Scientist: One aspartate stands out at this site. It sits on a helix of the target, the 2Fe-2S iron-sulfur cluster binding domain-containing protein from Paraburkholderia elongata, with more acids on either side. The binder is a 90-residue minibinder. Here are both chains.

Target: MSNINPIENQPHAESVLADVQTVASLVLTTREGLTHRLEARPGLSVMEIIRDAGIDELLALCGGSCSCATCHVYIDPEFEGRLGRMSDDENDLLDAASNRKANSRLSCQLLFRDELEGLKVTIAQD

Starting binder: SNPLREMAKSMIELTRALISILRNPESEEDHRRIRRMMRMLRPDEVILRRLEREASERERRRAEREMRELARLMEELRRVEEEYRRRYGQ

Backbone model:
């Protein structure tokens, strides 16, 4: 009786490759103008993605509790319609910041989703 | 980078904005903003004290100007907050 080859029972090799292709990314620009493409997983905040990549330039000292502006970033306007609504807390913190721009957000308040694939993010100037 | 200095700078901006609103609230929204901003400063103070304990001597020296300014602003905030509470009943 023929033995079924385990390789033959893995017809999903192509689906494993497809799963690798679903890894999203965002593009970070540092204050010095250096760009990094970072692996981005849905459910993480933009702040967490940047910090997990070892980019210590983004300080995030309140840990995402929305009580400081040390995770301040600028979001490329092409993504404006895809961002979550800014809370009153976030707006108040940004209004206090002297470097606020129209495209300012606190990166700890932005949860990454597939709709944000390729999100262009710049660390705010001090 | 100097986390102590950067936290102090962030708190300076928030405290200055809060003092400005406290002196001249113009709407019910301003009173709501005051409550939100006051709430933010309490955990920020806890974070600042931790960063101060953790800072190297070099980091503390480099943050000295910002820490002095923040201390001045926090004292001013206390006075302005007391006046606000007197005027608006809490």
């Amino acid at each position: 009786m023929s033995n079924i080859n385990p390789i033959e029972n893995q017809p999903h090799a192509e689906s494993v490759l497809a799963d690798v292709q679903t890894v999203a990314s965002l593009v970070l620009t540092t204050r010095e103008g250096l760009t990094h493409r970072l692996e981005a997983r849905p459910g993480l905040s933009v702040m967490e993605i940047i910090r997990d990549a070892g980019i210590d330039e983004l300080l995030a000292l309140c840990g995402g509790s929305c009580s400081c502006a040390t995770c301040h970033v600028y979001i490329d306007p092409e993504f404006e319609g895809r961002l979550g609504r800014m809370s009153d807390d976030e707006n108040d913190l940004l209004d206090a910041a002297s470097n606020r721009k129209a495209n300012s957000r606190l990166s700890c308040q932005l949860l990454f989703r597939d709709e944000l694939e390729g999100l262009k993010v710049t660390i705010a100037q001090d | 980078s100097n986390p102590l200095r950067e936290m102090a700078k962030s708190m300076i901006e928030l405290t200055r904005a809060l003092i400005s609103i406290l002196r001249n609230p113009e709407s019910e929204e301003d009173h709501r903003r005051i409550r939100r901003m006051m709430r933010m400063l309490r955990p920020d103070e806890v974070i600042l004290r931790r960063l101060e304990r953790e800072a190297s001597e070099r980091e503390r020296r480099r943050a000295e100007r910002e820490m002095r300014e923040l201390a001045r602003l926090m004292e001013e905030l206390r006075r302005v907050e007391e006046e606000y509470r007197r005027r608006y009943g809490q």

That aspartate is the target's D92. What meets it?

Colleague: Two arginines on the binder's second helix. R33 forms salt bridges with the target's D92 and D95, and R36 does so with D88, D89 and D92. Elsewhere the binder covers a loop holding the target's C62, S65, S67 and C68, with L59 and L61 beside it. All of this is computed, the structures and the outcomes alike; no assay has tested any of it.

Scientist: The starting design is the baseline, then. The first mutant carries E6->N and I47->K. Binder E6 packs on the target's L59, with its charge uncomfortably near D126, and binder I47 packs on C62. Would one anticipate this mutant to bind less well than the baseline?

Colleague: Yes, much weaker binding is predicted, so the baseline stays. The model finds no dependable placement for the mutant, so there are no new contacts to read. One likely factor is that K47 puts a charge where a greasy side chain lay against C62, but the two mutations aren't separated.

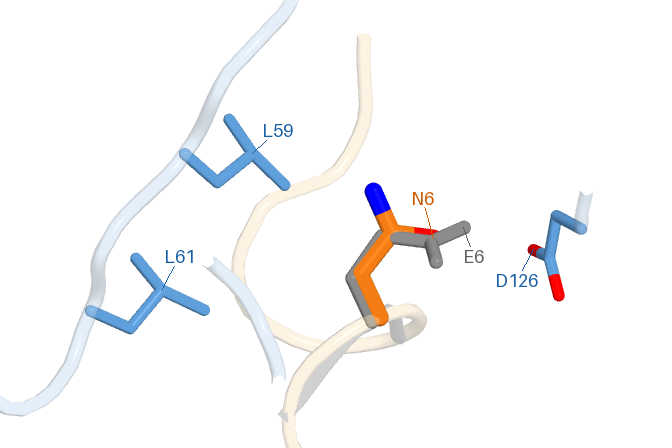
Close-up of E6->N laid onto the earlier design's pose, with the old side chain gray, the new one orange and the target's L59, L61 and D126 blue. Dashes in these pictures mark polar contacts in a single prediction; the description keeps to bonds found in a majority of the models.

Scientist: Next is E13->I alone. Binder E13, on the first helix, packs on the target's A97 and hydrogen-bonds to S98, both to its side chain and to its backbone. Does the mutant gain or lose affinity?

Colleague: It is predicted to lose affinity, and the baseline stands. I13 packs on the target's A96 instead, the hydrogen bonds to S98 are gone, and binder M7 no longer packs on C68. A greasy side chain probably suits this spot beside a serine less well than a polar one.

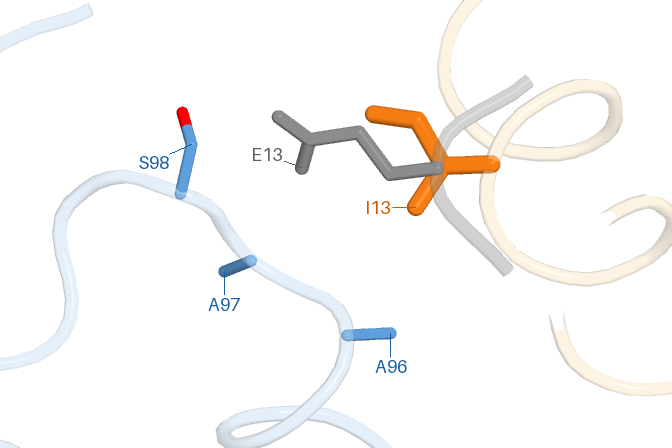
Close-up of E13->I with the target's A96, A97 and S98.

Scientist: Now L51->Q, again a single mutation. Binder L51 only grazes the target's L61. Does the mutant represent an improvement in binding?

Colleague: No, a large regression is predicted, and the baseline is kept. The modelled complex loses its well-defined arrangement, so Q51 has no contacts worth quoting. A polar amide is presumably a poor partner for a leucine, though so light a contact doesn't explain so large a loss.

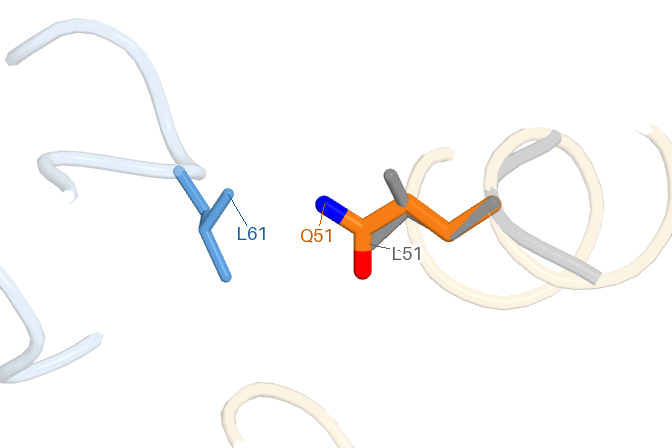
Close-up of L51->Q laid onto the earlier design's pose, with the target's L61.

Scientist: The next mutant pairs M7->F with R36->D. Binder M7 packs on the target's L61 and C68; binder R36 packs on D88 and holds those three salt bridges. Tell me what the pair does to affinity.

Colleague: It lowers it sharply, by prediction, and the baseline doesn't change. Again the model can't settle on a binding arrangement. R36->D swaps a positive charge for a negative one in front of the target's acids, so repulsion is a likely contributor. What M7->F does by itself can't be told.

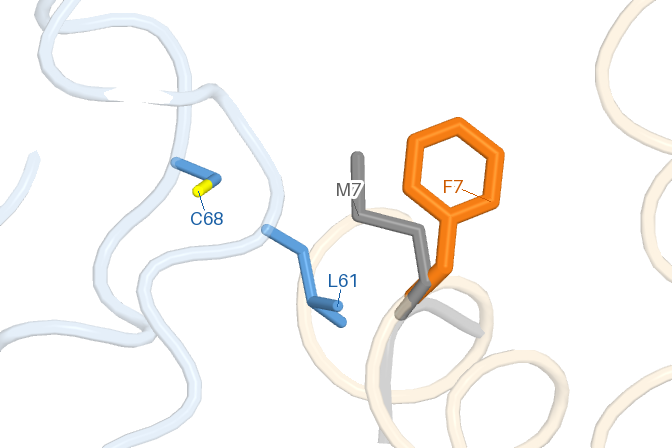
Close-up of M7->F laid onto the earlier design's pose, with the target's L61 and C68.

Scientist: Then E6->D with R33->W. Binder E6 sits on L59 near D126, as before, and binder R33 bridges to the target's D92 and D95. Is it correct to say that this mutant outperforms the baseline?

Colleague: Incorrect; it is expected to underperform badly, and the baseline remains. No trustworthy pose comes out, so the new contacts are unknown. Tryptophan is large and aromatic but carries no positive charge for the target's acids, which may be much of the problem. E6->D keeps its charge, but its share is untested.

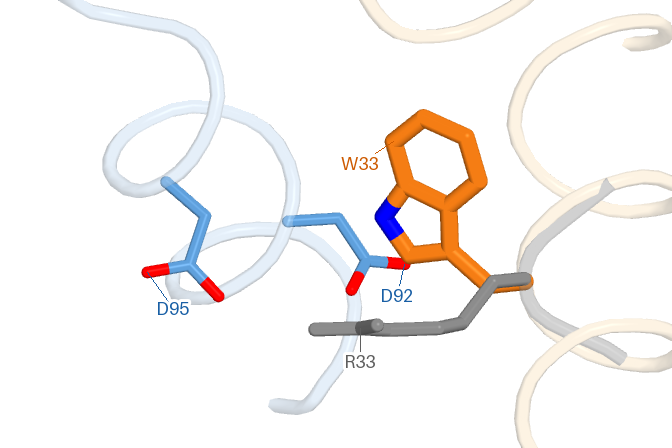
Close-up of R33->W laid onto the earlier design's pose, with the target's D92 and D95.

Scientist: Position 33 again, now R33->K, together with E13->N. The old residues are the arginine bridging to D92 and D95, and the glutamate hydrogen-bonded to S98. Will the target be bound less tightly?

Colleague: No, more tightly, according to the prediction, so this mutant becomes the baseline, with N13 and K33. The contacts don't explain the gain: K33 packs on the target's D92 without a listed salt bridge, and N13 has only light contact with A96, A97 and S98. Lysine does keep the positive charge facing the acids, but neither mutation can be given the credit.

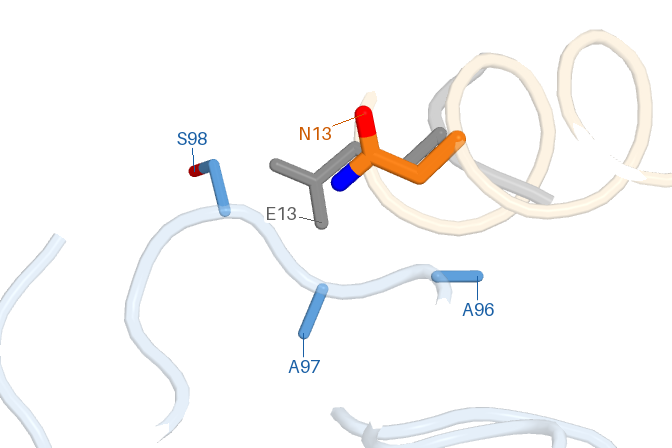
Close-up of E13->N with the target's A96, A97 and S98.

Scientist: On that baseline, the next mutant has I21->T and P43->E. Binder I21 has no steady contact with the target, and binder P43 just brushes S67. Is this mutant predicted to bind less well than the baseline?

Colleague: No, better binding is predicted, and T21 and E43 are carried forward. T21 still has no steady contact with the target. E43 packs on the target's S67 and hydrogen-bonds to S65, which a proline side chain cannot do. That is the visible change at the interface, though the pair was only modelled together.

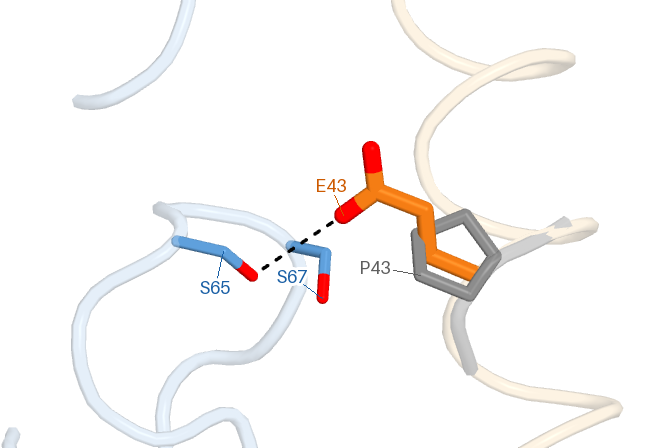
Close-up of P43->E with the target's S65 and S67.

Scientist: Next come N13->M and I47->Y. Binder N13 lightly touches A96, A97 and S98, and binder I47 packs on the target's C62. Does this mutant gain or lose affinity?

Colleague: It loses affinity in the prediction, so the baseline holds. M13 touches the same three residues just as lightly. Y47 looks good on paper: it still packs on C62 and adds hydrogen bonds to the C62 backbone and to S65. But binder R36 loses its salt bridge with D89, and binder E43 its bond to S65. Those losses may outweigh what the tyrosine adds.

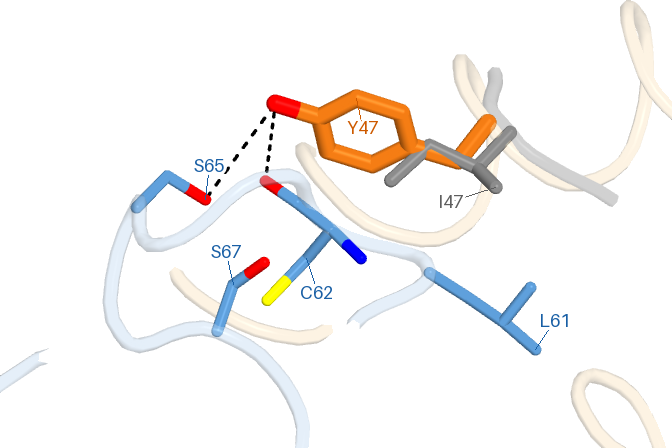
Close-up of I47->Y with the target's L61, C62, S65 and S67.

Scientist: Now S10->Y with R50->A. Binder S10 makes slight contact with the target's C68, A69 and T70, and binder R50 with L61. Is this mutant an improvement?

Colleague: No, a large regression is predicted, and the baseline stays. Y10 makes plenty of contact, packing on the target's C68, A69, L93 and A96 and hydrogen-bonding to the L93 backbone. Yet its neighbours on the binder shift: L14 leaves L93 for A96, A17 comes off A96, and E43 loses S65. The ring is probably too bulky here. A50 has no steady contact, and its effect isn't isolated.

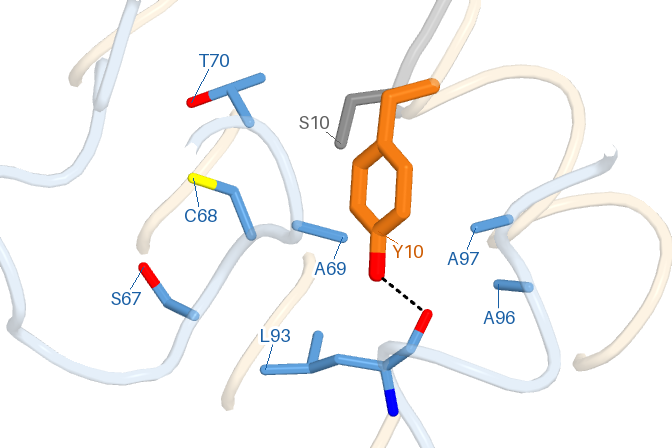
Close-up of S10->Y with the target's S67, C68, A69, T70, L93, A96 and A97.

Scientist: The next mutant combines P3->I and N13->S. Binder P3 just reaches the target's L61, and N13 has its light contacts with A96, A97 and S98. What does the pair do to affinity?

Colleague: It leaves it about unchanged, as modelled, so the baseline isn't replaced. I3 now packs properly on the target's L61, greasy on greasy, while S13 keeps only a faint contact with A96. A small gain and a small loss may cancel, or neither may matter much.

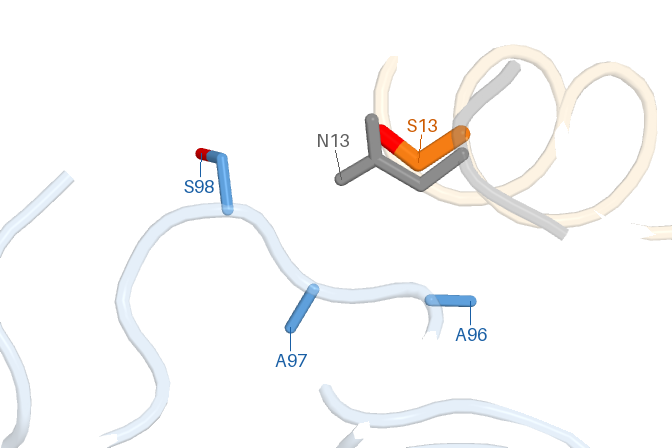
Close-up of N13->S with the target's A96, A97 and S98.

Scientist: E43->T, by itself. Binder E43 packs on S67 and hydrogen-bonds to the target's S65. Does the mutant outperform the baseline?

Colleague: It doesn't; performance is predicted to be about on par, and E43 stays. T43 still packs on the target's S67 but loses the bond to S65. That suggests the bond adds little, and that either polar side chain will do.

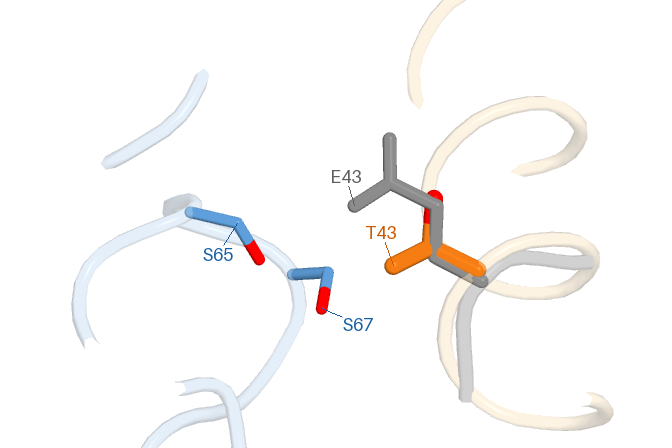
Close-up of E43->T with the target's S65 and S67.

Scientist: Then S1->T with M40->E. Binder S1 grazes the target's L59, while binder M40 packs on S67, D89 and L93. Will the target be bound less tightly?

Colleague: Yes, far less tightly, by prediction, and the baseline stands. T1 packs on L59, a modest gain. E40 still packs on the target's L93, but its negative charge lies near D89 and D92, and it leaves S67. Binder L14 also comes away from L93, and binder R36 loses its salt bridge with D88. Repulsion between like charges is the likely cause, though S1->T came along too.

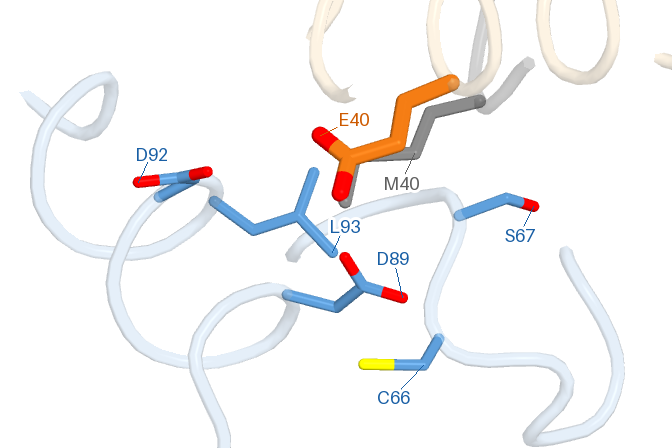
Close-up of M40->E with the target's C66, S67, D89, D92 and L93.

Scientist: E6->K and M7->I next. Binder E6 packs on L59 with its charge close to the target's D126, and binder M7 packs on L61 and C68. Is this mutant predicted to bind less well than the baseline?

Colleague: Yes, weaker binding is predicted, and the baseline is unchanged. K6 does what one might hope, packing on L59 and forming a salt bridge with the target's D126. I7, however, packs only on L61. The lost contact with C68 may cost more than the new bridge brings, but the pair doesn't settle it.

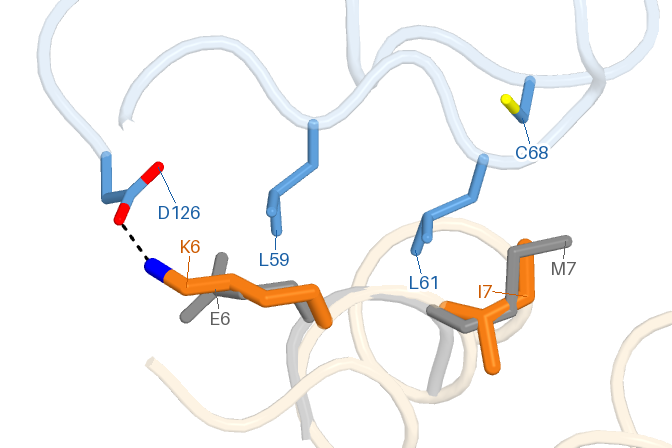
Close-up of E6->K and M7->I with the target's L59, L61, C68 and D126.

Scientist: Back to position 10, with S10->D alone. The serine only skims the target's C68, A69 and T70. Does the mutant gain or lose affinity?

Colleague: It gains affinity in the prediction, and D10 joins the baseline. The aspartate packs on all three of those target residues and hydrogen-bonds to the A69 backbone. As a single mutation, it can take the credit: a compact polar side chain seems to suit this loop.

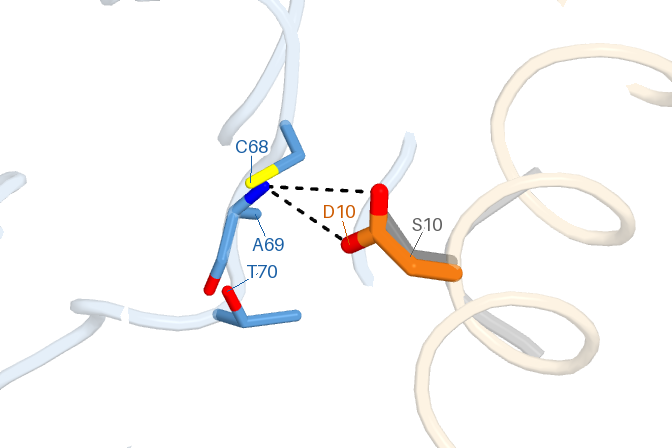
Close-up of S10->D with the target's C68, A69 and T70.

Scientist: Now D10->I with I47->P. Binder D10 has the contacts you just described, and binder I47 packs on the target's C62. Is this an improvement?

Colleague: No, it is a large predicted regression, and D10 and I47 stay. I10 packs on C68 and A69 but misses T70, and it has no polar group to replace the bond to A69. P47 leaves C62 and only skims L61. Some binder contacts improve: P3 packs on L61, M7 on C68, and N13 hydrogen-bonds to the A96 backbone. A17, though, loses A96. The loss can't be divided between the two mutations.

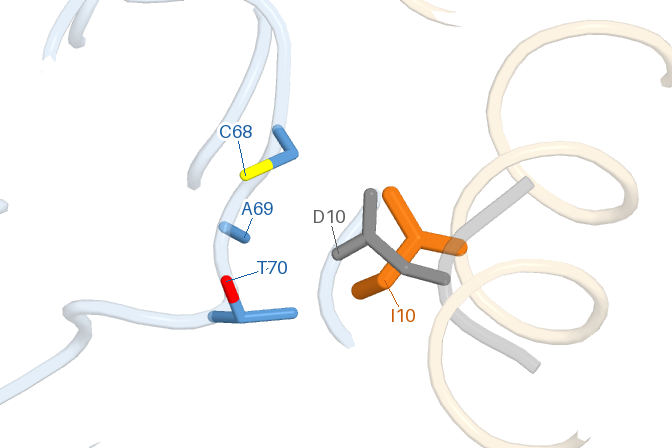
Close-up of D10->I with the target's C68, A69 and T70.

Scientist: M37->I and R62->E. Binder M37 has a marginal contact with the target's D92, and binder R62, on the third helix, has no steady contact. What does this do to affinity?

Colleague: It leaves it about the same, by prediction, so the baseline is kept. I37 packs more firmly on D92, but a greasy side chain has no charge to offer an aspartate, which may be why nothing is gained. E62 is still clear of the target.

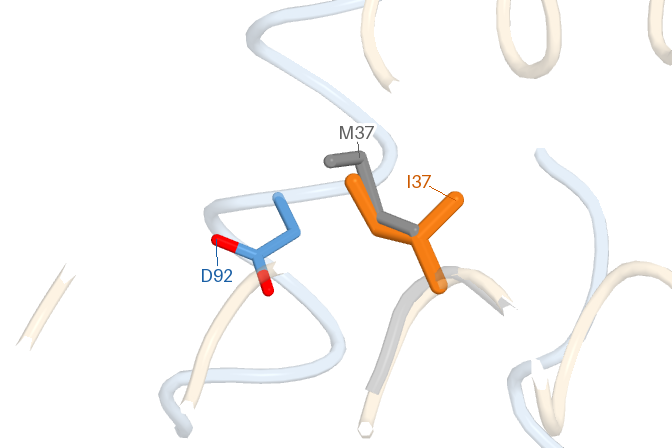
Close-up of M37->I with the target's D92.

Scientist: And K33->N with R36->Y? Binder K33 packs on the target's D92, and binder R36 packs on D88 and bridges to D88, D89 and D92. Does this mutant outperform the baseline?

Colleague: No, it is expected to fall far short, and the baseline stays. The model gives no reliable pose to inspect. Both mutations remove a positive charge facing the target's acidic helix, which is the probable reason, though their shares can't be separated.

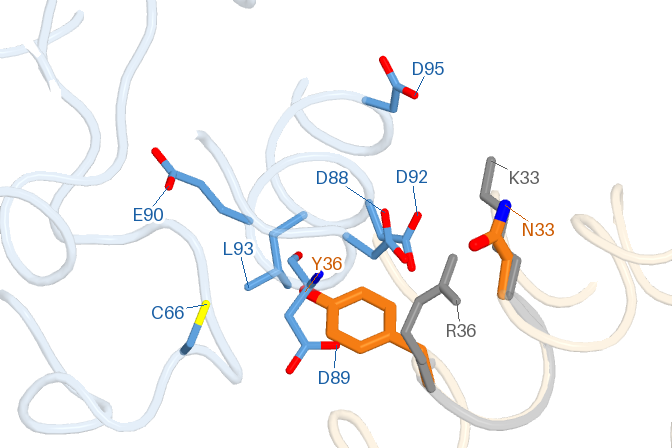
Close-up of K33->N and R36->Y laid onto the earlier design's pose, with the target's C66, D88, D89, E90, D92, L93 and D95.

Scientist: So which design finishes best?

Colleague: The baseline with D10, N13, T21, K33 and E43, predicted to bind far better than the starting design.

Final binder: SNPLREMAKDMINLTRALISTLRNPESEEDHRKIRRMMRMLREDEVILRRLEREASERERRRAEREMRELARLMEELRRVEEEYRRRYGQ

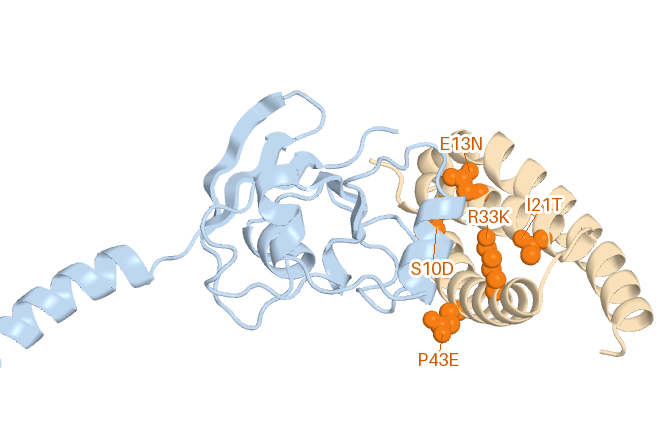
The whole final complex, with the target pale blue, the binder pale orange and the side chains that differ from the start shown as orange spheres.

Scientist: What does this target want from a binder, then?

Colleague: Positive charge against its acidic helix, first of all. The predictions favor lysine or arginine at binder position 33 and arginine at 36, facing the target's D88, D89, D92 and D95. Every mutant that removes either charge is predicted to do far worse, though always with a second mutation aboard. R39 also bridges to D89, but it was never varied.

Scientist: And between those charges and the cysteine loop?

Colleague: Greasy side chains. Leucine at 51 has the clearest support, from a single mutation. Isoleucine at 47, against C62, is favored over lysine, tyrosine and proline, and methionine at 40, against S67 and L93, over glutamate, but those all come from pairs. M7 and E6 are best kept for now, since their replacements also lost only in pairs.

Scientist: Where does it want something polar?

Colleague: At position 10, where aspartate is predicted to beat serine on its own, with a hydrogen bond to the A69 backbone; tyrosine and isoleucine fared badly there, in pairs. At 13, near A96 and S98, a small polar residue such as asparagine or serine looks safer than a greasy one. At 43, glutamate and threonine are about equal.

Scientist: And what should be avoided?

Colleague: By these predictions, new negative charge facing the acidic helix, bulk at position 10, and polar or charged replacements where the binder meets L61 and C62. Be wary, too, of counting contacts: several mutants gain hydrogen bonds or a salt bridge and are still predicted to bind less well.